# Shaping a minibinder against a Panacea domain protein

The target is an antitoxin SocA-like Panacea domain-containing protein from Eubacteriales, possibly just one domain of it.

Target sequence: MNSSMDIAKYVVDYCTRCGKPITNLQLQKILYYVQLNFIRVFAELAFPENIQAWQYGPVVPNVYEWFSSYGPTKICNLYENVTNMFSAEEEKLIKRVINACTSITPWELVEKSHRPGSPWSKVYNGTKVDIPIEYIREYACAK

Our starting point is a 91-residue minibinder: MEEVIALLNELYELARDNDLKVIFSEAIELVKKFDEETLKKAKKILKKFLKFYRRSIEKGEEGFDEKEEFKLFQELQKFMVKNGKDFFKNQ

In silico complex, binder last:
């Protein structure tokens, strides 16, 4: 099992190489959807770290803070040895999630994460709170 | 068009939250595709948002109401989703 930071480095590296660097907001939603899809497809977590409900959607706090120096700007960075962390099937799934999330606007990403019935909508109370992993598992499997 | 983009740029500068800053800057591309009637409606919502920030600045830190900011964001989000639907592909 990789850390959320391992996956984040893969995502940032991939997006930078594709000439489409992403913001921290986008990165957090990608991590959230990677977790959902790993549960749905592999019946396994992609990463062990908690996801929190923040005002503008799900966030992995340690990753968010690590990239906080970029503020609202695009994260343009390359990393060594990021591809050897994943099986071919895992990497293919992560790429599909990245491409889906970057094909829509950040407005749409936030809206999708806020929809009624989402894990975010079940817990957000105006403060940053943990999203119980079971809500994420249930949501991933309901489709 | 120029007025709506100017409002979005001002809101970007006034927003405290980096995620909200991203949201305002990305809204600029969406509004470029709106017709004049839709732009008029966008302008009304954006002016409410700006008025909130101006009042909050006048009152200082204790006058900043994060719940009102989020309520205004939700109004704008609902509007942007409804009127930007051609750019949203349901999965």

The site on the target combines helical residues, including Leu25, Tyr64, Trp107 and Glu111, with loop residues such as Gln55, Tyr56 and Pro72. The binder meets it mainly through helices 2 and 4. Every structure and outcome here is computed, and none is measured in a laboratory.

## 1. D17E and Q91N

Would you keep the variant with D17E and Q91N, or drop it? Predicted binding hardly shifts, and we keep the starting design.

Both replacements preserve their chemistry. In a binder loop, Asp17 rests against target Tyr56, which the longer glutamate only grazes. Position 91, at the chain's end, has no lasting contact before or after.

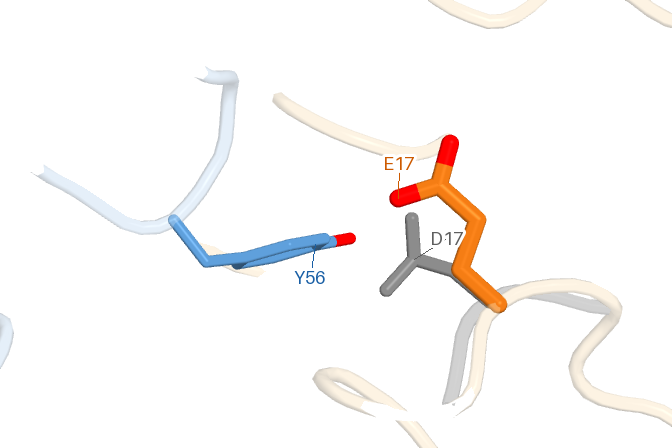
D17E beside Tyr56, with the old side chain gray, the new one orange and target residues blue. The close-ups each come from a single predicted structure, whose polar contacts are dashed; the text follows the consensus of the predictions, so the two can differ.

## 2. D19W

Suppose we say D19W makes a better binder than the best design so far. Do you agree? The prediction disagrees: it binds far worse and is discarded.

Asp19, in helix 2, lies against target Leu25, Tyr56 and Tyr64, and hydrogen bonds to Tyr64. Tryptophan loses that bond while reaching target Gln28 and Val59 as well. Its large ring probably crowds the spot despite touching more of it.

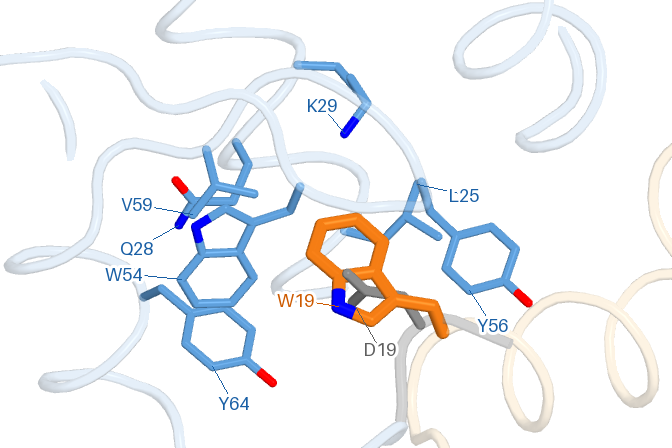
D19W among target Leu25, Gln28, Tyr56, Val59 and Tyr64.

## 3. G84I

How does G84I affect the bound state? The modelled complex is stabilised, and this becomes the best design so far.

Gly84, in helix 4, has no side chain to offer. Isoleucine settles against target Thr105, Trp107 and Glu108, plausibly covering surface that was left bare, and it also suits a helix better than glycine. The gain comes even though binder Phe88 leaves target Glu108 and binder Lys85 now sits near the similarly charged target Arg115.

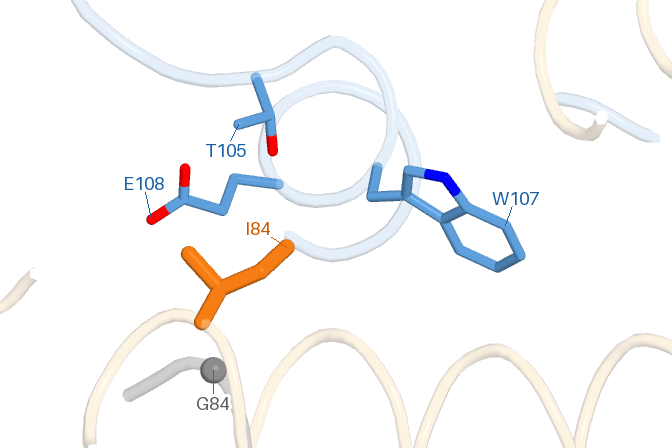
G84I with target Thr105, Trp107 and Glu108.

## 4. L76I

Is L76I one to keep or to drop? It makes little difference to computed binding, so Leu76 stays.

Both isomers lean on target Trp107 from helix 4. Moving the branch point apparently matters little while a hydrocarbon side chain still meets the ring.

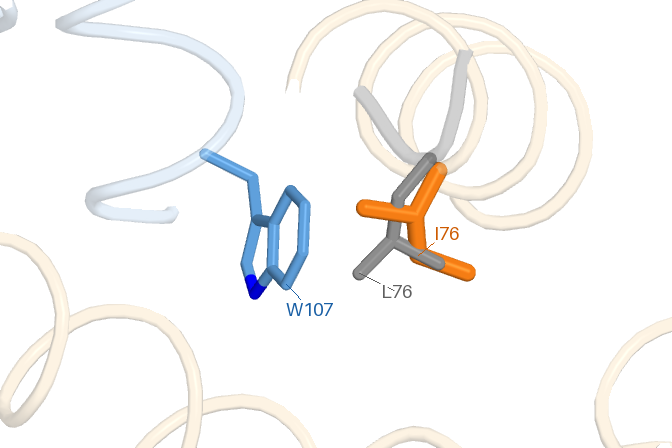
L76I next to target Trp107.

## 5. Q77F

Would you agree that Q77F improves on the best design so far? Predicted binding is much weaker, and we set it aside.

Gln77, in helix 4, touches target Trp107 and Glu111. Phenylalanine adds target Val110, but other contacts give way: binder Phe70 loses His114, Val81 loses Trp107 and Ile84 loses Thr105. The rigid ring may be too bulky to let the helix sit as before.

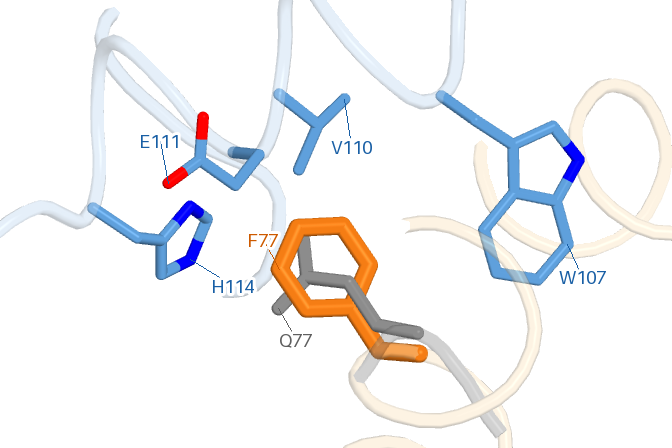
Q77F with target Trp107, Val110, Glu111 and His114.

## 6. L20A

What does L20A do to the bound state? Its predicted stability is about the same, and Leu20 remains.

Even alanine reaches target Tyr56 from this helix 2 position. Other contacts shuffle, with binder Asp17 leaving Tyr56 and binder Asn18 meeting Pro72. The rest of the leucine side chain seems to contribute little.

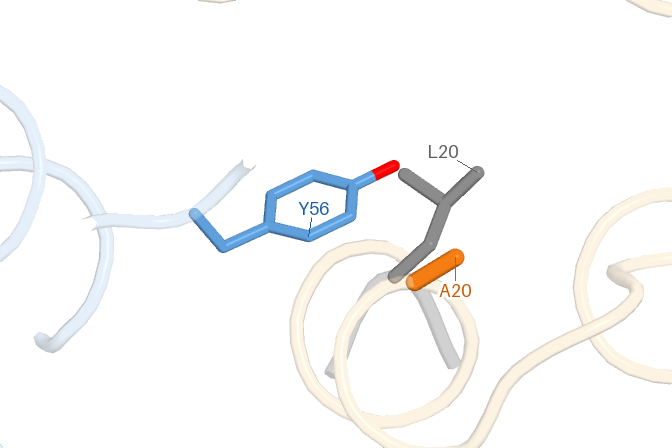
L20A beside target Tyr56.

## 7. E69D

Should we keep E69D or drop it? Drop it; predicted binding suffers badly.

Glu69, in helix 4, only brushes target Gln55, and with aspartate the binder has no reliable placement on the target. So faint a contact does not explain the loss. Aspartate is less favorable in helices, so the trouble might lie within the binder.

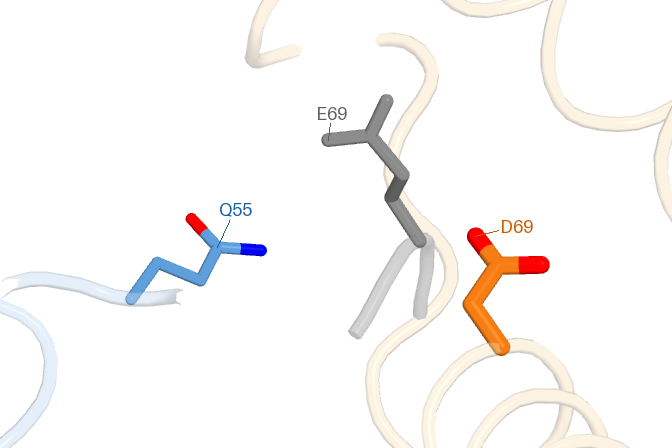
E69D near target Gln55, with the variant laid onto the earlier design's pose.

## 8. Q77L and F88R

Say that Q77L and F88R together make a better binder. Agree or disagree? Agree; the pair is predicted to bind better, and both replacements are carried forward.

In helix 4, Leu77 keeps glutamine's contacts with target Trp107 and Glu111, offering a nonpolar surface with less bulk than phenylalanine. Farther along, Phe88 has no stable partner, whereas Arg88 forms a salt bridge with target Glu108. Either change could help, and this step cannot divide the credit.

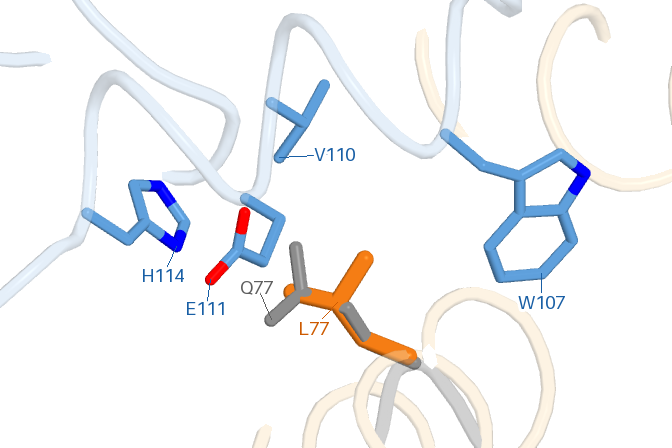
Q77L with target Trp107, Val110, Glu111 and His114.

## 9. E66R

How would you describe the effect of E66R on the bound state? It is essentially unaltered in the prediction, so we retain Glu66.

Glutamate and arginine both just skim target Gln55 from helix 4. Reversing the charge probably matters little because the position is so peripheral.

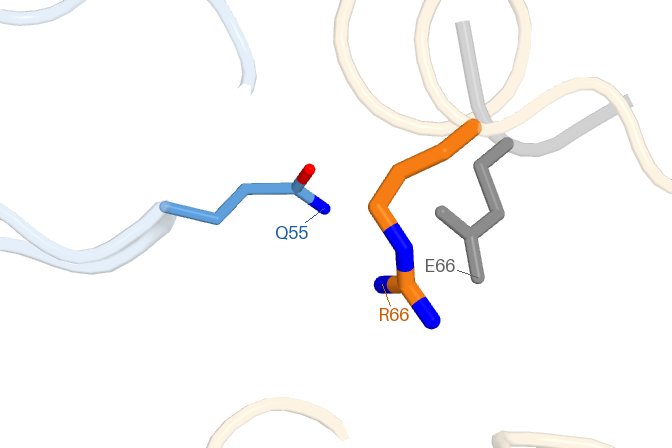
E66R near target Gln55.

## 10. E66P

And E66P, would you keep it or drop it? Either way, expected binding barely moves, and Glu66 stays again.

Proline gives up the faint contact with target Gln55. It often disrupts helices, yet this part of helix 4 appears to accept it, which again suggests the interface asks little of position 66.

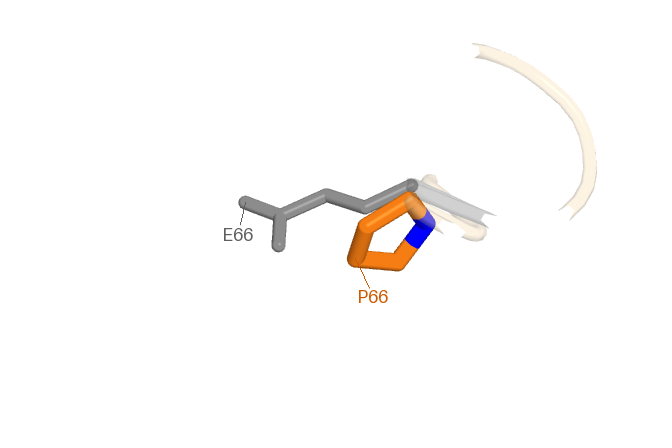
E66P, with no target residue close enough to be drawn.

## 11. L20F

Do you accept the claim that L20F beats the best design so far? The prediction has it binding far worse, and it goes no further.

Leu20 touches target Tyr56, and phenylalanine extends from helix 2 to Gln55 too. Meanwhile binder Phe70 trades target His114 for Tyr124, but that also happens harmlessly with L20A. Since alanine is tolerated, excess bulk beside the target loop is the likelier cause.

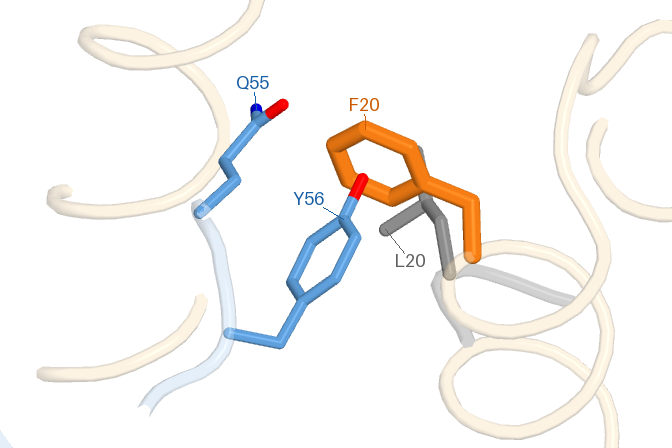
L20F beside target Gln55 and Tyr56.

## 12. I23L

What is the impact of I23L on the bound state? It is predicted to be stabilised, giving a new best design so far.

Ile23, in helix 2, contacts target Leu25 and Trp107 and makes a backbone hydrogen bond to Trp107. Leucine preserves all this and adds target Pro106 and Val110, while binder Leu77 also reaches Val110. Branching farther from the backbone seems to fit this hydrophobic patch more closely, without any increase in size.

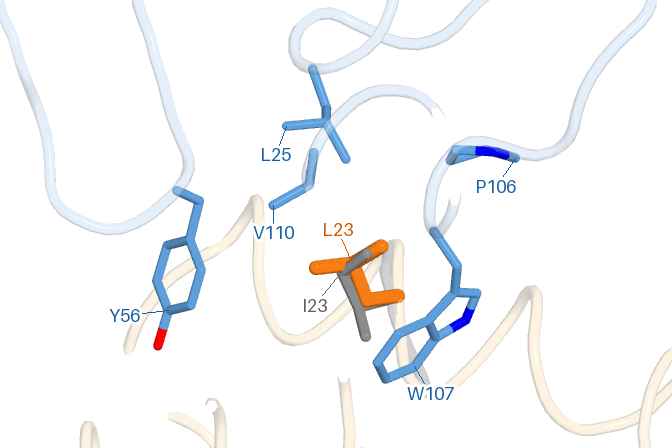
I23L among target Leu25, Tyr56, Pro106, Trp107 and Val110.

## 13. F24W

Does F24W stay or go? Modelled binding is about equal, so we continue with Phe24.

In helix 2, phenylalanine scarcely reaches target Trp107, while tryptophan rests against it. However, binder Phe70 loses target Gln55 and His114, so gains and losses may simply cancel.

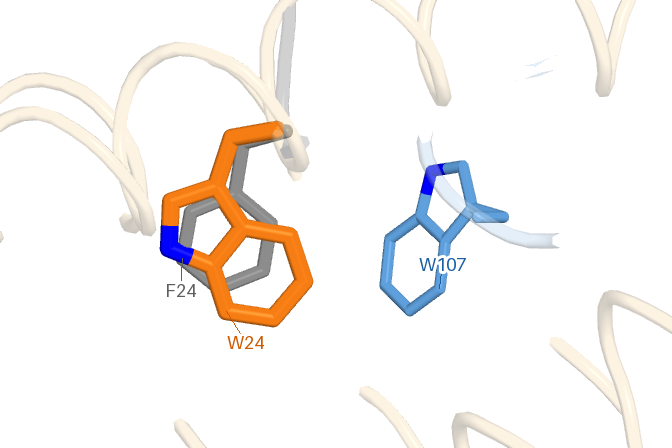
F24W next to target Trp107.

## 14. L23Q and E66I

Suppose L23Q with E66I is offered as a better binder. Would you agree? Its predicted binding is far worse, and neither replacement is kept.

Leu23 sits among target Leu25, Pro106, Trp107 and Val110, while Glu66 only grazes Gln55. The variant has no dependable bound arrangement from which to read contacts. A polar amide in that hydrophobic patch is the likelier culprit, since position 66 accepts arginine and proline, but neither replacement is tested alone.

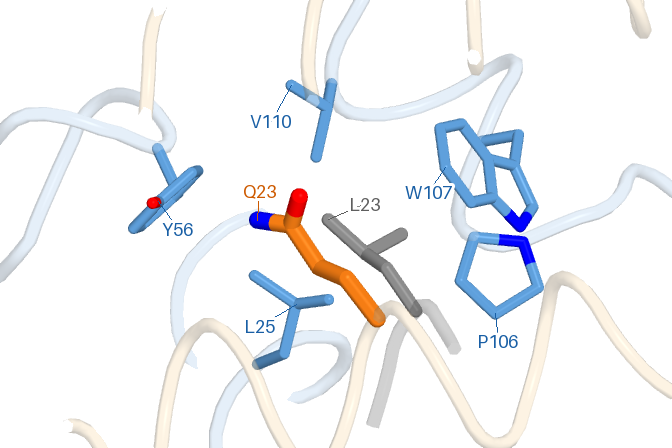
L23Q laid onto the earlier design's pose, with target Leu25, Tyr56, Pro106, Trp107 and Val110.

## 15. E26V and L30V

How does the bound state respond to E26V with L30V? The computed stability hardly changes, and the best design so far stands.

Both positions lie in helix 2. Glu26 touches target Pro106, and valine adds Trp107, whereas shortening Leu30 to valine gives up target Thr105. One change may offset the other, or both may be minor.

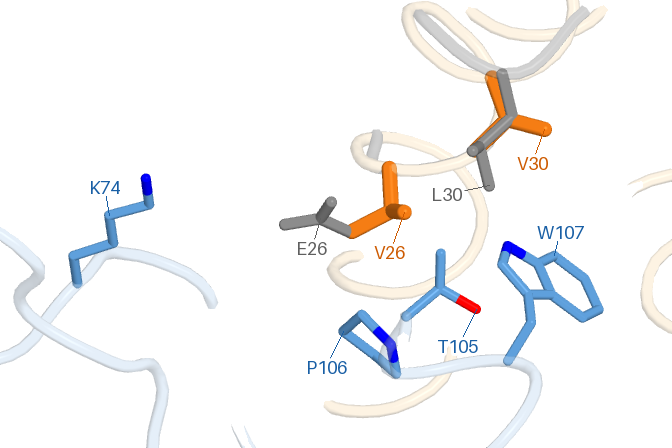
E26V and L30V with target Lys74, Thr105, Pro106 and Trp107.

## 16. L20I

Would you hold on to L20I or let it go? Predicted binding stays level, so we leave leucine in place.

Isoleucine maintains the contact with target Tyr56. Elsewhere, binder Gln74 gains a hydrogen bond to target His114 as binder Phe70 leaves it. Position 20 seems content with small or medium aliphatic side chains.

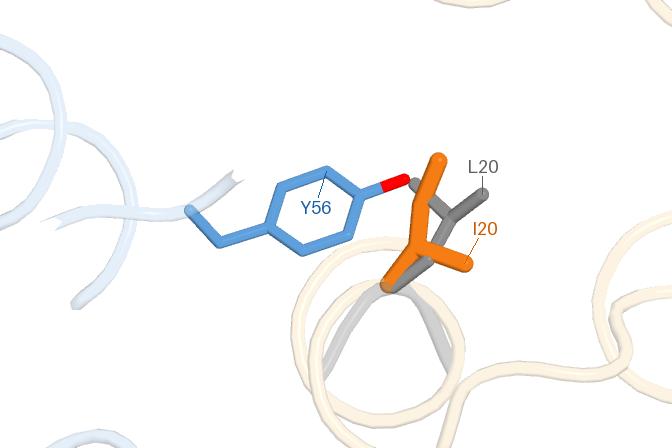
L20I beside target Tyr56.

## 17. D17E and K85I

Here is a claim: D17E with K85I outdoes the best design so far. Agree or disagree? Disagree; the prediction is about equal, and neither is adopted.

This time Glu17 keeps the loop's contact with target Tyr56. In helix 4, replacing Lys85 removes a positive charge near target Arg115, and isoleucine just brushes Glu108. That repulsion is probably weak, perhaps because water screens it.

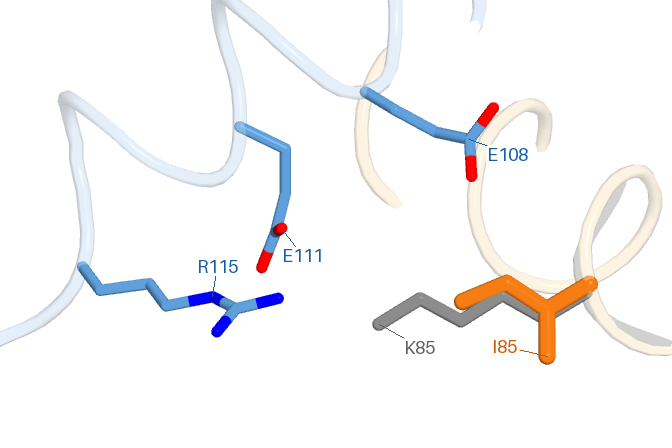
K85I with target Glu108, Glu111 and Arg115.

## 18. D19S

How would you characterise the impact of D19S on the bound state? It is predicted to be largely unaltered, and Asp19 is retained.

Serine still meets target Leu25 and Tyr56 but loses Tyr64, hydrogen bond included. That bond therefore looks dispensable, which points to bulk as the problem with tryptophan here.

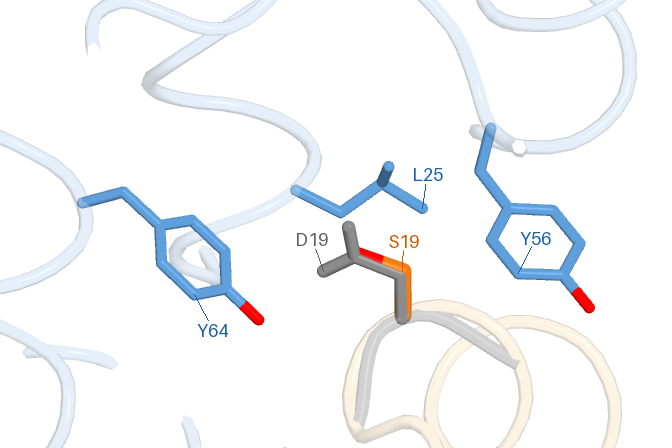
D19S with target Leu25, Tyr56 and Tyr64.

## The resulting design

The best design overall carries I23L, Q77L, G84I and F88R. It is predicted to bind far better than the start, with a confidently modelled interface.

Final sequence: MEEVIALLNELYELARDNDLKVLFSEAIELVKKFDEETLKKAKKILKKFLKFYRRSIEKGEEGFDEKEEFKLFQELLKFMVKNIKDFRKNQ

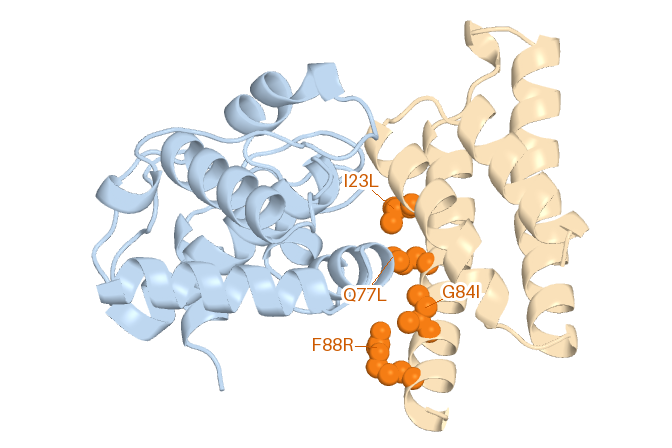
The final complex, with the target pale blue, the binder pale orange and the side chains that differ from the start as orange spheres.

## What this target wants

The predictions favor a well-fitted hydrophobic surface around target Trp107. Leucine at binder position 23 and isoleucine at 84 each help individually, and leucine at 77 helps in combination with Arg88, which pairs with target Glu108. Binder Phe73, Leu76, Met80 and Val81 complete the cover of Trp107. Binder Phe70 meets target His114 and Trp120, and Val22 meets Leu25 and Pro72, though neither is varied here.

Near target Tyr56, the predictions favor modest side chains: aspartate or serine at binder position 19, and alanine, leucine or isoleucine at 20. Position 66 tolerates very different residues. They argue against tryptophan at 19, phenylalanine at 20 or 77, aspartate at 69 and, less certainly, a polar side chain at 23. Extra contacts appear to pay only where the side chain has room to fit.